The target is an oxidoreductase molybdopterin-binding domain-containing protein from Burkholderiales, possibly just one domain of it.

Target sequence: MSMSVNCNRGQWLVGLVLVTLVALTGNNARAEDFTVEISGKISNFTDPQRKVYDLTEKDIPVIKQATIRTSTNWTKTETFTGFSARDLLTKIGATGKFLDISCLDDYEYTIPVSDISKYDLVFAYMRNGVRMGIENLGPLALIYPRDQHPKELGGPDVDAKFIWQISKIVVK

Starting minibinder, 67 residues: SEREALIKFSTMRRDGFQAKLDVLQTEPETPEQAADYAAAAKGAVSPEEWVQDQVDTLDRIIARLRQ

A model of the two together, with the target as the first chain:
Amino acid sequence: MSMSVNCNRGQWLVGLVLVTLVALTGNNARAEDFTVEISGKISNFTDPQRKVYDLTEKDIPVIKQATIRTSTNWTKTETFTGFSARDLLTKIGATGKFLDISCLDDYEYTIPVSDISKYDLVFAYMRNGVRMGIENLGPLALIYPRDQHPKELGGPDVDAKFIWQISKIVVK
Amino acid sequence: SEREALIKFSTMRRDGFQAKLDVLQTEPETPEQAADYAAAAKGAVSPEEWVQDQVDTLDRIIARLRQ
């Protein structure tokens, strides 16, 4: 008669299995998730006290997507998809004339903002339909439509403007 | 690893500029190449010096990443 009380209380069924499964469901962040800090001559901020816009994957559904199919000095013809650079600048309220772009390895290069309106540049987070991690030029890379403008975009200056593994942008 | 990925892509960029430097040192420069390099140089350096500066900068980056 006491069997039911002890068996039901002690044991086995309840807490361990359920608690263990719940505890394991945290932190599913993907390797291609990113934060790119944007600052300088901008008027919209994610952090007003630091005066920065932190560009993240949360912006993917809210900033217009664009695609460039091109070769580069380092790749065959591939398809790059990401933020329309024009719409990114609009989102952050950019008013400067230059972007100083820094990479994760501390490589830096400066582009004129006029290139964005002239060539409809893309800050790519996808390469051939796949999200870009650090192992694949990611998390973000600047893409010019080189193959569509071979005369204007075929020089060594533009090779330096294919800036990958972007970590920071300063609008000047 | 992250450091290995950074070294791989820094090296890839560096090797691309080294190839351009090799061409500049072995072939006659065309007028279009001269105009392109002059636009990129922004300063009073020659096209060869500008490309060499890219290689040297990337070599310093790679050396630091390997420490």
């Amino acid at each position: 008669m006491s069997m039911s009380v002890n068996c039901n209380r002690g044991q086995w069924l309840v807490g361990l299995v359920l608690v263990t499964l719940v505890a394991l469901t945290g932190n599913n962040a993907r390797a291609e998730d990113f934060t790119v800090e944007i600052s300088g001559k901008i008027s919209n901020f994610t952090d007003p006290q630091r005066k920065v816009y932190d560009l993240t994957e949360k912006d993917i559904p809210v900033i217009k997507q664009a695609t460039i199919r091109t070769s580069t000095n380092w790749t065959k013809t591939e398809t790059f998809t990401g933020f329309s650079a024009r719409d990114l600048l609009t989102k952050i309220g950019a008013t400067g004339k230059f972007l100083d772009i820094s990479c994760l390895d501390d490589y830096e290069y400066t582009i004129p903002v006029s290139d964005i309106s002239k060539y409809d540049l893309v800050f790519a987070y996808m390469r051939n339909g796949v999200r870009m991690g650090i192992e694949n030029l990611g998390p973000l890379a600047l893409i010019y439509p080189r193959d569509q403008h071979p005369k204007e975009l075929g020089g060594p200056d533009v090779d330096a403007k294919f800036i990958w593994q972007i970590s920071k942008i300063v609008v000047k | 690893s992250e450091r290995e990925a950074l070294i791989k892509f820094s090296t890839m960029r560096r090797d691309g500029f080294q190839a351009k430097l090799d061409v500049l040192q072995t072939e006659p420069e065309t007028p279009e190449q001269a105009a392109d390099y002059a636009a990129a140089a922004k300063g009073a350096v020659s096209p060869e010096e500008w490309v060499q500066d890219q290689v040297d900068t990337l070599d310093r980056i790679i050396a630091r990443l390997r420490q």

The target's site combines aromatic residues (Trp74, Tyr107, Trp164), nonpolar loop residues (Ile134, Leu137), acidic Asp105 and Asp106, and a stretch from Pro150 to Ala160. All structures and binding effects here come from computation, not experiment.

Each design makes swaps in the template, the best binder so far. Swapped residues are always the binder's, and the partners they touch are the target's.

## Design 1: positions 2 and 54

Glu2 rests against the target's Ile134, and Gln54 hydrogen-bonds to its Tyr107. What does Glu2Arg + Gln54Leu do?

Prediction: The pair comes out ahead and becomes the template. Arg2 keeps the Ile134 contact, Leu54 only grazes Tyr107 and Ala160, and the binder's Phe17 gains Trp74. The hydrogen bond seems dispensable, though neither swap can be credited alone.

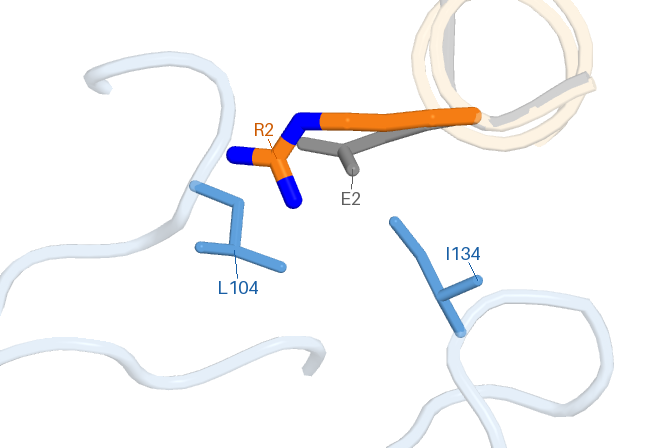
Glu2Arg beside Leu104 and Ile134, with the old side chain gray, the new one orange and target residues blue. These views use one predicted model apiece and draw its polar contacts as dashes; a bond that most other predictions lack is treated as absent in the text.

## Design 2: position 5

Ala5 sits against the target's Ile134. How does the longer, charged side chain of Ala5Lys fare?

Prediction: It comes out about level, so the template stays. Lys5 touches Ile134 and Glu135 but forms no salt bridge, while the binder's Phe9 loses Asn136.

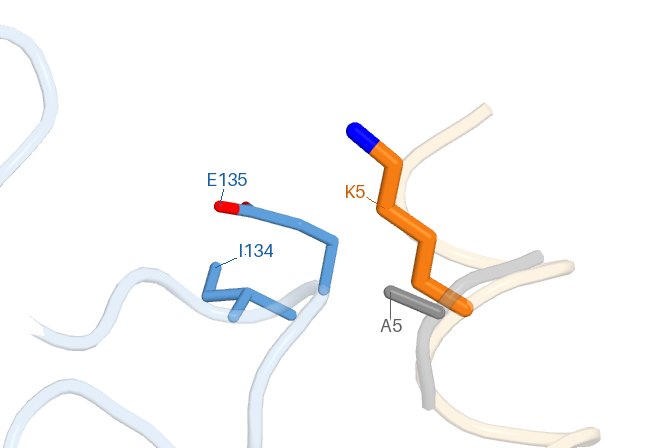
Ala5Lys with the target's Ile134 and Glu135.

## Design 3: positions 9 and 13

Phe9 nestles among the target's Glu135, Asn136, Leu137, Trp164 and Gln165. Arg13 lies against Tyr107 and Trp164 and hydrogen-bonds to the Phe162 backbone. What follows from Phe9Leu + Arg13Ser?

Prediction: The design falls far behind, with no reliable binding arrangement. Both side chains shrink, so either could be responsible.

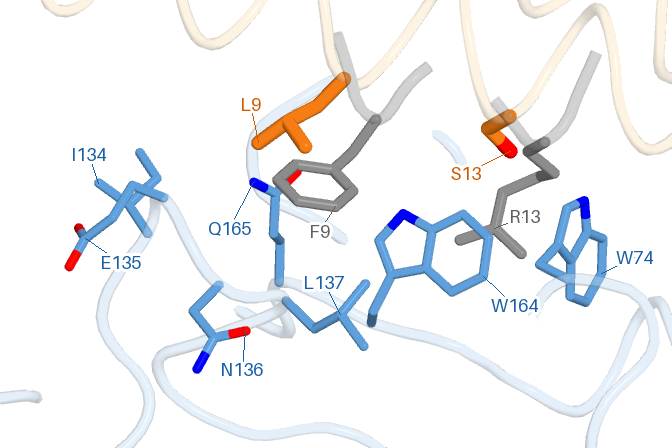
Phe9Leu + Arg13Ser overlaid on the template's pose, near Trp74, Leu137 and Trp164.

## Design 4: position 61

Ile61 contacts the target's Asp105 and Tyr107. Does Ile61His change anything?

Prediction: The two finish roughly even, and the template is kept. His61 touches Asp106 instead, suggesting some latitude here.

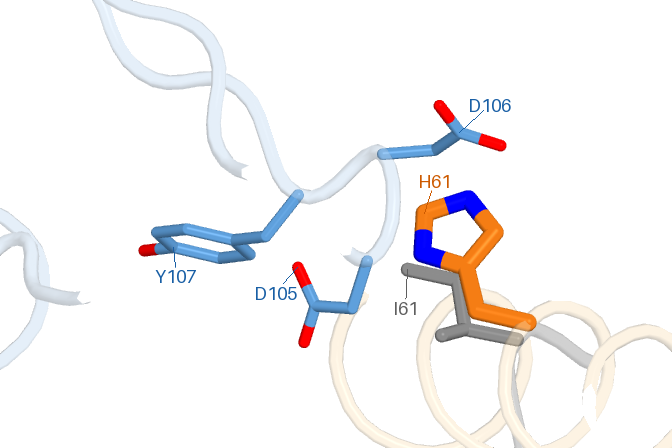
Ile61His beside the target's Asp105, Asp106 and Tyr107.

## Design 5: positions 9 and 13

Phe9 and Arg13 both lean on the target's Trp164. What about Phe9Asn + Arg13Trp?

Prediction: This one comes out far behind. Asn9 hydrogen-bonds to Gln165 and the Ile134 backbone but misses Trp164. Trp13 meets Trp74, Tyr107 and Trp164 without bonding to Phe162. The new contacts apparently cannot replace the old ones.

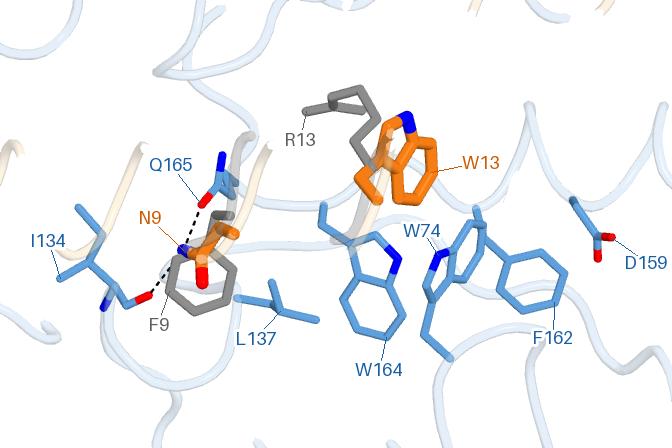
Phe9Asn + Arg13Trp near Ile134, Trp164 and Gln165, with the old binder overlaid on the new pose.

## Design 6: positions 13 and 36

Arg13 reaches the target's Tyr107, Phe162 and Trp164, while Asp36 touches Gly155. Where does Arg13Gln + Asp36Leu land?

Prediction: It lands far behind, and the binder shifts. Gln13 contacts Trp74 in place of arginine's three partners, and Leu36 meets Glu152 and Gly154. Glutamine may be too short, though this pair doesn't isolate it.

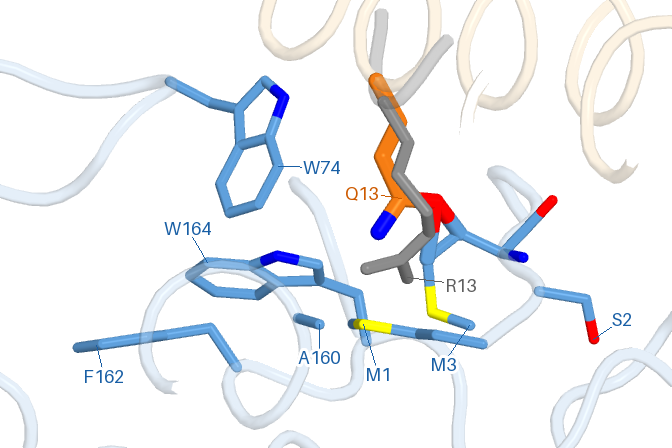
Arg13Gln with the target's Trp74, Phe162 and Trp164.

## Design 7: positions 12 and 54

Met12 packs against the target's Trp74 and Trp164, with a backbone hydrogen bond to Trp74. Leu54 brushes Tyr107 and Ala160. What comes of Met12Gly + Leu54Asn?

Prediction: The design trails by a wide margin. Gly12 keeps the backbone bond but loses the tryptophan packing, and Asn54 hydrogen-bonds to Tyr107. Lost nonpolar contact is a plausible cause, as is glycine's tendency to loosen helices.

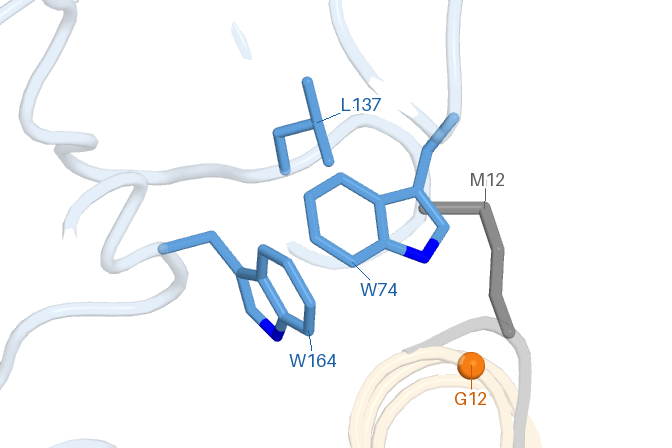
Met12Gly near the target's Trp74, Leu137 and Trp164.

## Design 8: positions 13 and 54

Arg13 packs against the target's Tyr107 and Trp164, whereas Leu54 only skims Tyr107 and Ala160. How does Arg13Glu + Leu54Phe compare?

Prediction: It comes out far behind, without a dependable pose. Glutamate cannot donate arginine's hydrogen bond and brings negative charge to an acidic site. The larger Phe54 may also contribute.

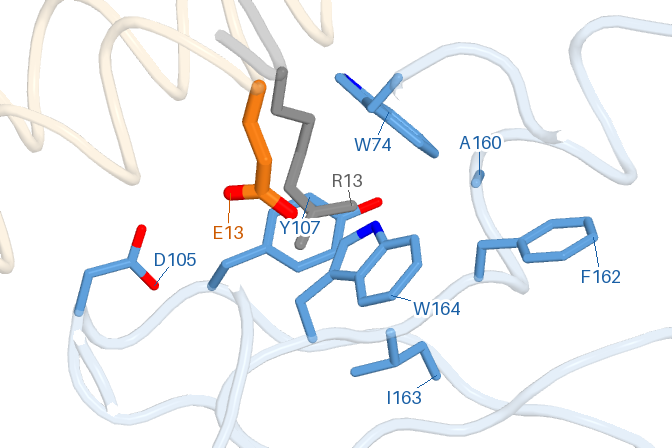
Arg13Glu among the target's Asp105, Tyr107, Phe162 and Trp164.

## Design 9: positions 9 and 36

Phe9 contacts the target's Glu135 to Leu137, Trp164 and Gln165, and Asp36 touches Gly155. What happens with Phe9Leu + Asp36Glu?

Prediction: It is about even with the template, which stays. Leu9 keeps every partner except Asn136, and Glu36 just grazes Lys151. An aromatic ring seems optional at position 9, which casts suspicion on Arg13Ser in design 3.

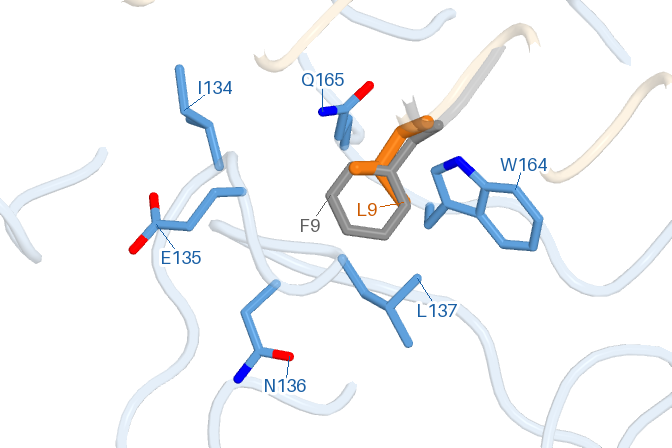
Phe9Leu with the target's Glu135, Leu137, Trp164 and Gln165.

## Design 10: position 13

Arg13 lies against the target's Tyr107 and Trp164 and bonds to the Phe162 backbone. What does Arg13Ser do alone?

Prediction: The single swap puts the design far behind, with no trustworthy pose. Arginine probably matters because it combines reach, hydrogen-bond donors and a flat, positive group suited to aromatic rings. Serine, tryptophan, glutamine and glutamate each lack part of that combination.

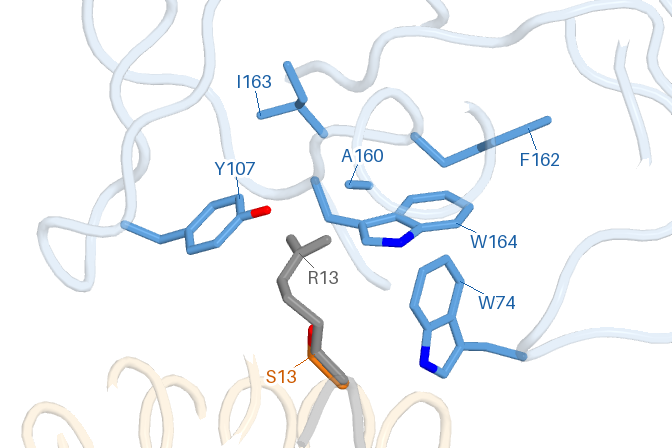
Arg13Ser near the target's Tyr107, Phe162 and Trp164.

## Design 11: positions 44 and 50

Ala44, in a binder loop, has no consistent partner, while Trp50 touches the target's Tyr109 and Pro156. How does Ala44Leu + Trp50Phe do?

Prediction: This design comes out ahead and is the new template. Both new side chains pack against Pro156 and Asp157. The binder's Phe17 and Val51 also reach Pro156, and its Lys42 bonds to the Lys151 backbone. A better nonpolar fit around the proline may explain the pair's gain.

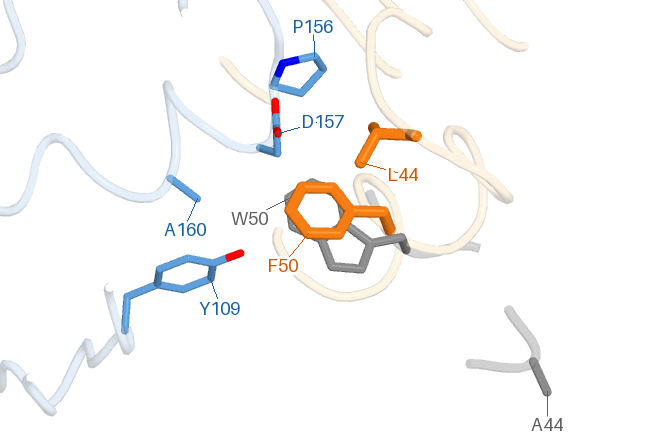
Ala44Leu + Trp50Phe around the target's Tyr109, Pro156 and Asp157.

## Design 12: positions 42 and 58

Lys42 hydrogen-bonds to the backbone of the target's Pro150 and Lys151, and Leu58 rests on Tyr107. What is the effect of Lys42Ile + Leu58Lys?

Prediction: The pair comes out behind. Lys58 keeps Tyr107 and adds a salt bridge to Asp105, but Ile42 only brushes Pro156 and Asp157, and the binder's Phe9 loses Trp164 and Gln165. Those losses seem to outweigh the salt bridge.

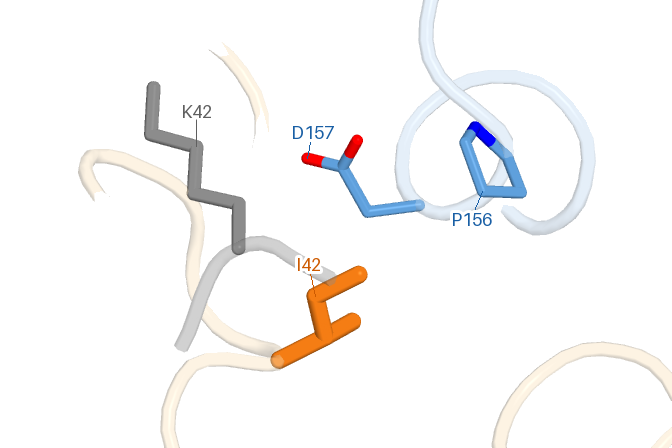
Lys42Ile near Pro156 and Asp157, with the old binder overlaid on the new pose.

## Design 13: positions 17 and 54

Phe17 contacts the target's Trp74, Pro156, Asp159 and Ala160, while Leu54 skims Tyr107, Tyr109 and Ala160. What about Phe17Arg + Leu54Trp?

Prediction: It drops far behind, and no convincing pose emerges. A charge in largely nonpolar surroundings, crowding by tryptophan, or both could be at fault.

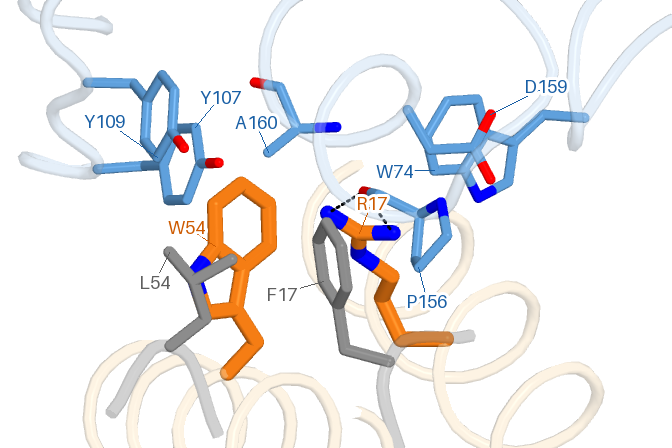
Phe17Arg + Leu54Trp among the target's Trp74, Tyr107, Pro156 and Ala160.

## Design 14: position 50

Phe50 lies against the target's Pro156 and Asp157. How does the more polar ring of Phe50His compare?

Prediction: Neither pulls ahead, so Phe50 stays. His50 hydrogen-bonds to Tyr109, perhaps offsetting the lost packing on Pro156.

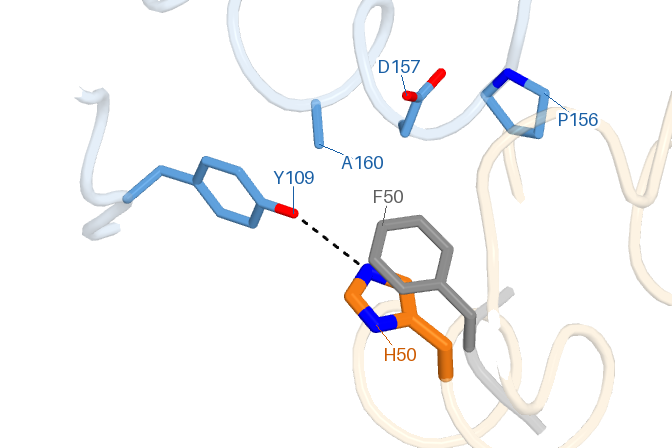
Phe50His with the target's Tyr109, Pro156 and Asp157.

## Design 15: position 51

Val51 touches the target's Pro156. What does trimming it with Val51Ala do?

Prediction: The design comes out ahead and takes over as the template. Ala51 has no lasting target contact. The binder's Lys20 regains Asp159, while its Phe17 loses Pro156 and its Leu44 loses Asp157. These contacts don't explain the gain, though alanine's greater preference for helices might.

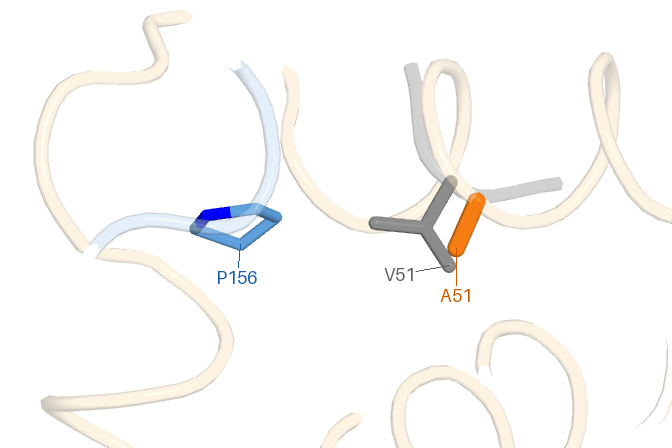
Val51Ala beside the target's Pro156.

## Design 16: positions 2 and 42

Arg2 now only grazes the target's Leu104 and Ile134. Lys42 bonds to the Pro150 and Lys151 backbone and touches Gly155. Where does Arg2Ile + Lys42Asn finish?

Prediction: It finishes far behind. Ile2 packs against Ile134, but the binder's Leu6 loses that contact. Asn42 makes only glancing contacts, and its missing hydrogen bonds are a likely cost.

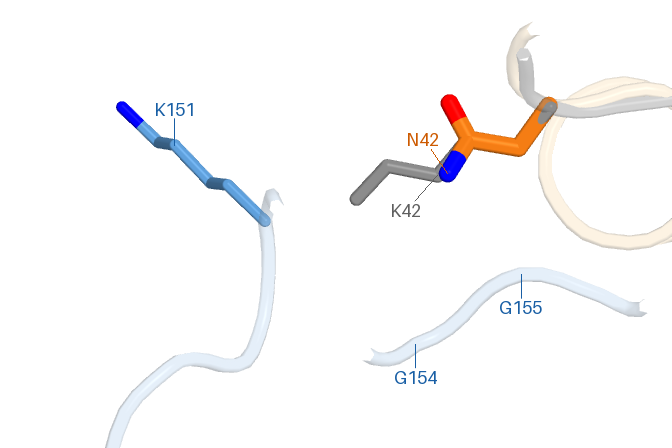
Lys42Asn near Lys151, Gly154 and Gly155, with the old binder overlaid on the new pose.

## Design 17: position 42

Lys42 holds the target's backbone at Pro150 and Lys151. What does Lys42Asn do by itself?

Prediction: It comes out behind. Asn42 has no stable partner, and the binder's Lys20 and Leu44 lose contacts too. Like isoleucine, asparagine probably lacks the reach to make lysine's bonds. The larger drop in design 16 suggests that Arg2Ile adds a cost there.

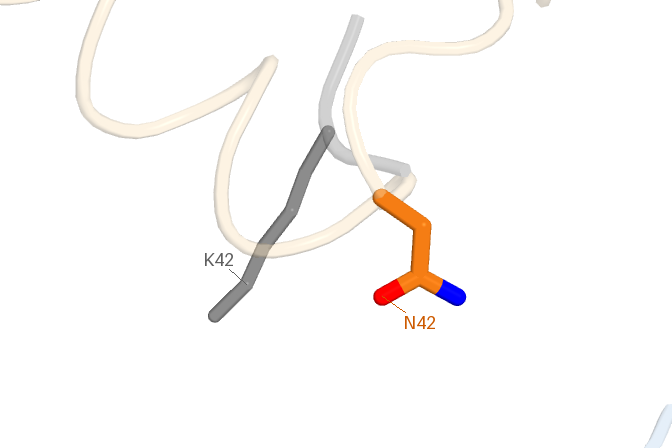
Lys42Asn, with the old binder overlaid on the new pose and no target residue close enough to draw.

## What the target wants

Design 15 is the best overall, carrying Glu2Arg + Ala44Leu + Trp50Phe + Val51Ala + Gln54Leu. It comes out far ahead of the start in the prediction, with a confidently modelled interface.

Final sequence: SRREALIKFSTMRRDGFQAKLDVLQTEPETPEQAADYAAAAKGLVSPEEFAQDLVDTLDRIIARLRQ

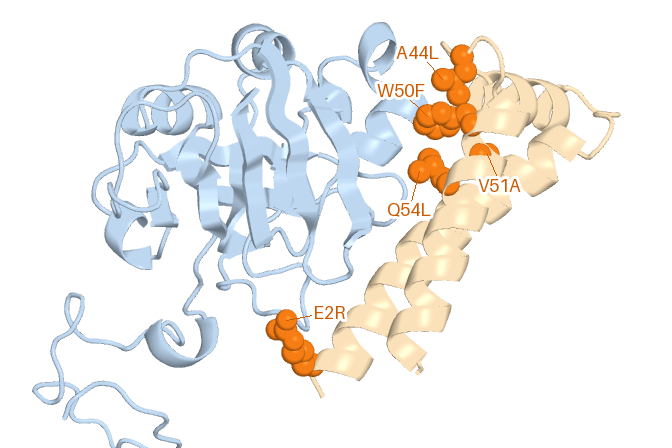
The final complex, with the target pale blue, the binder pale orange and side chains that differ from the start as orange spheres.

The predictions most clearly favor two long, positive binder residues that bond to the target's backbone: Arg13 at Phe162, and Lys42 at Pro150 and Lys151. They also favor nonpolar packing, with phenylalanine or leucine at position 9 and Met12 and Phe17 against the target's tryptophans, although these positions are only changed in pairs.

Near the target's Pro156, the favored arrangement is Leu44, phenylalanine or histidine at 50, and a small Ala51. Binder positions 5 and 61 appear tolerant. Untested support comes from the binder's Ser10, Lys20 and Arg64, which engage the target's Asp105, Asp159 and Asp106, respectively.

The predictions argue against replacing Arg13 or shortening Lys42. Less certainly, they disfavor glycine at 12, arginine at 17, isoleucine at 2 and bulky aromatics at 54.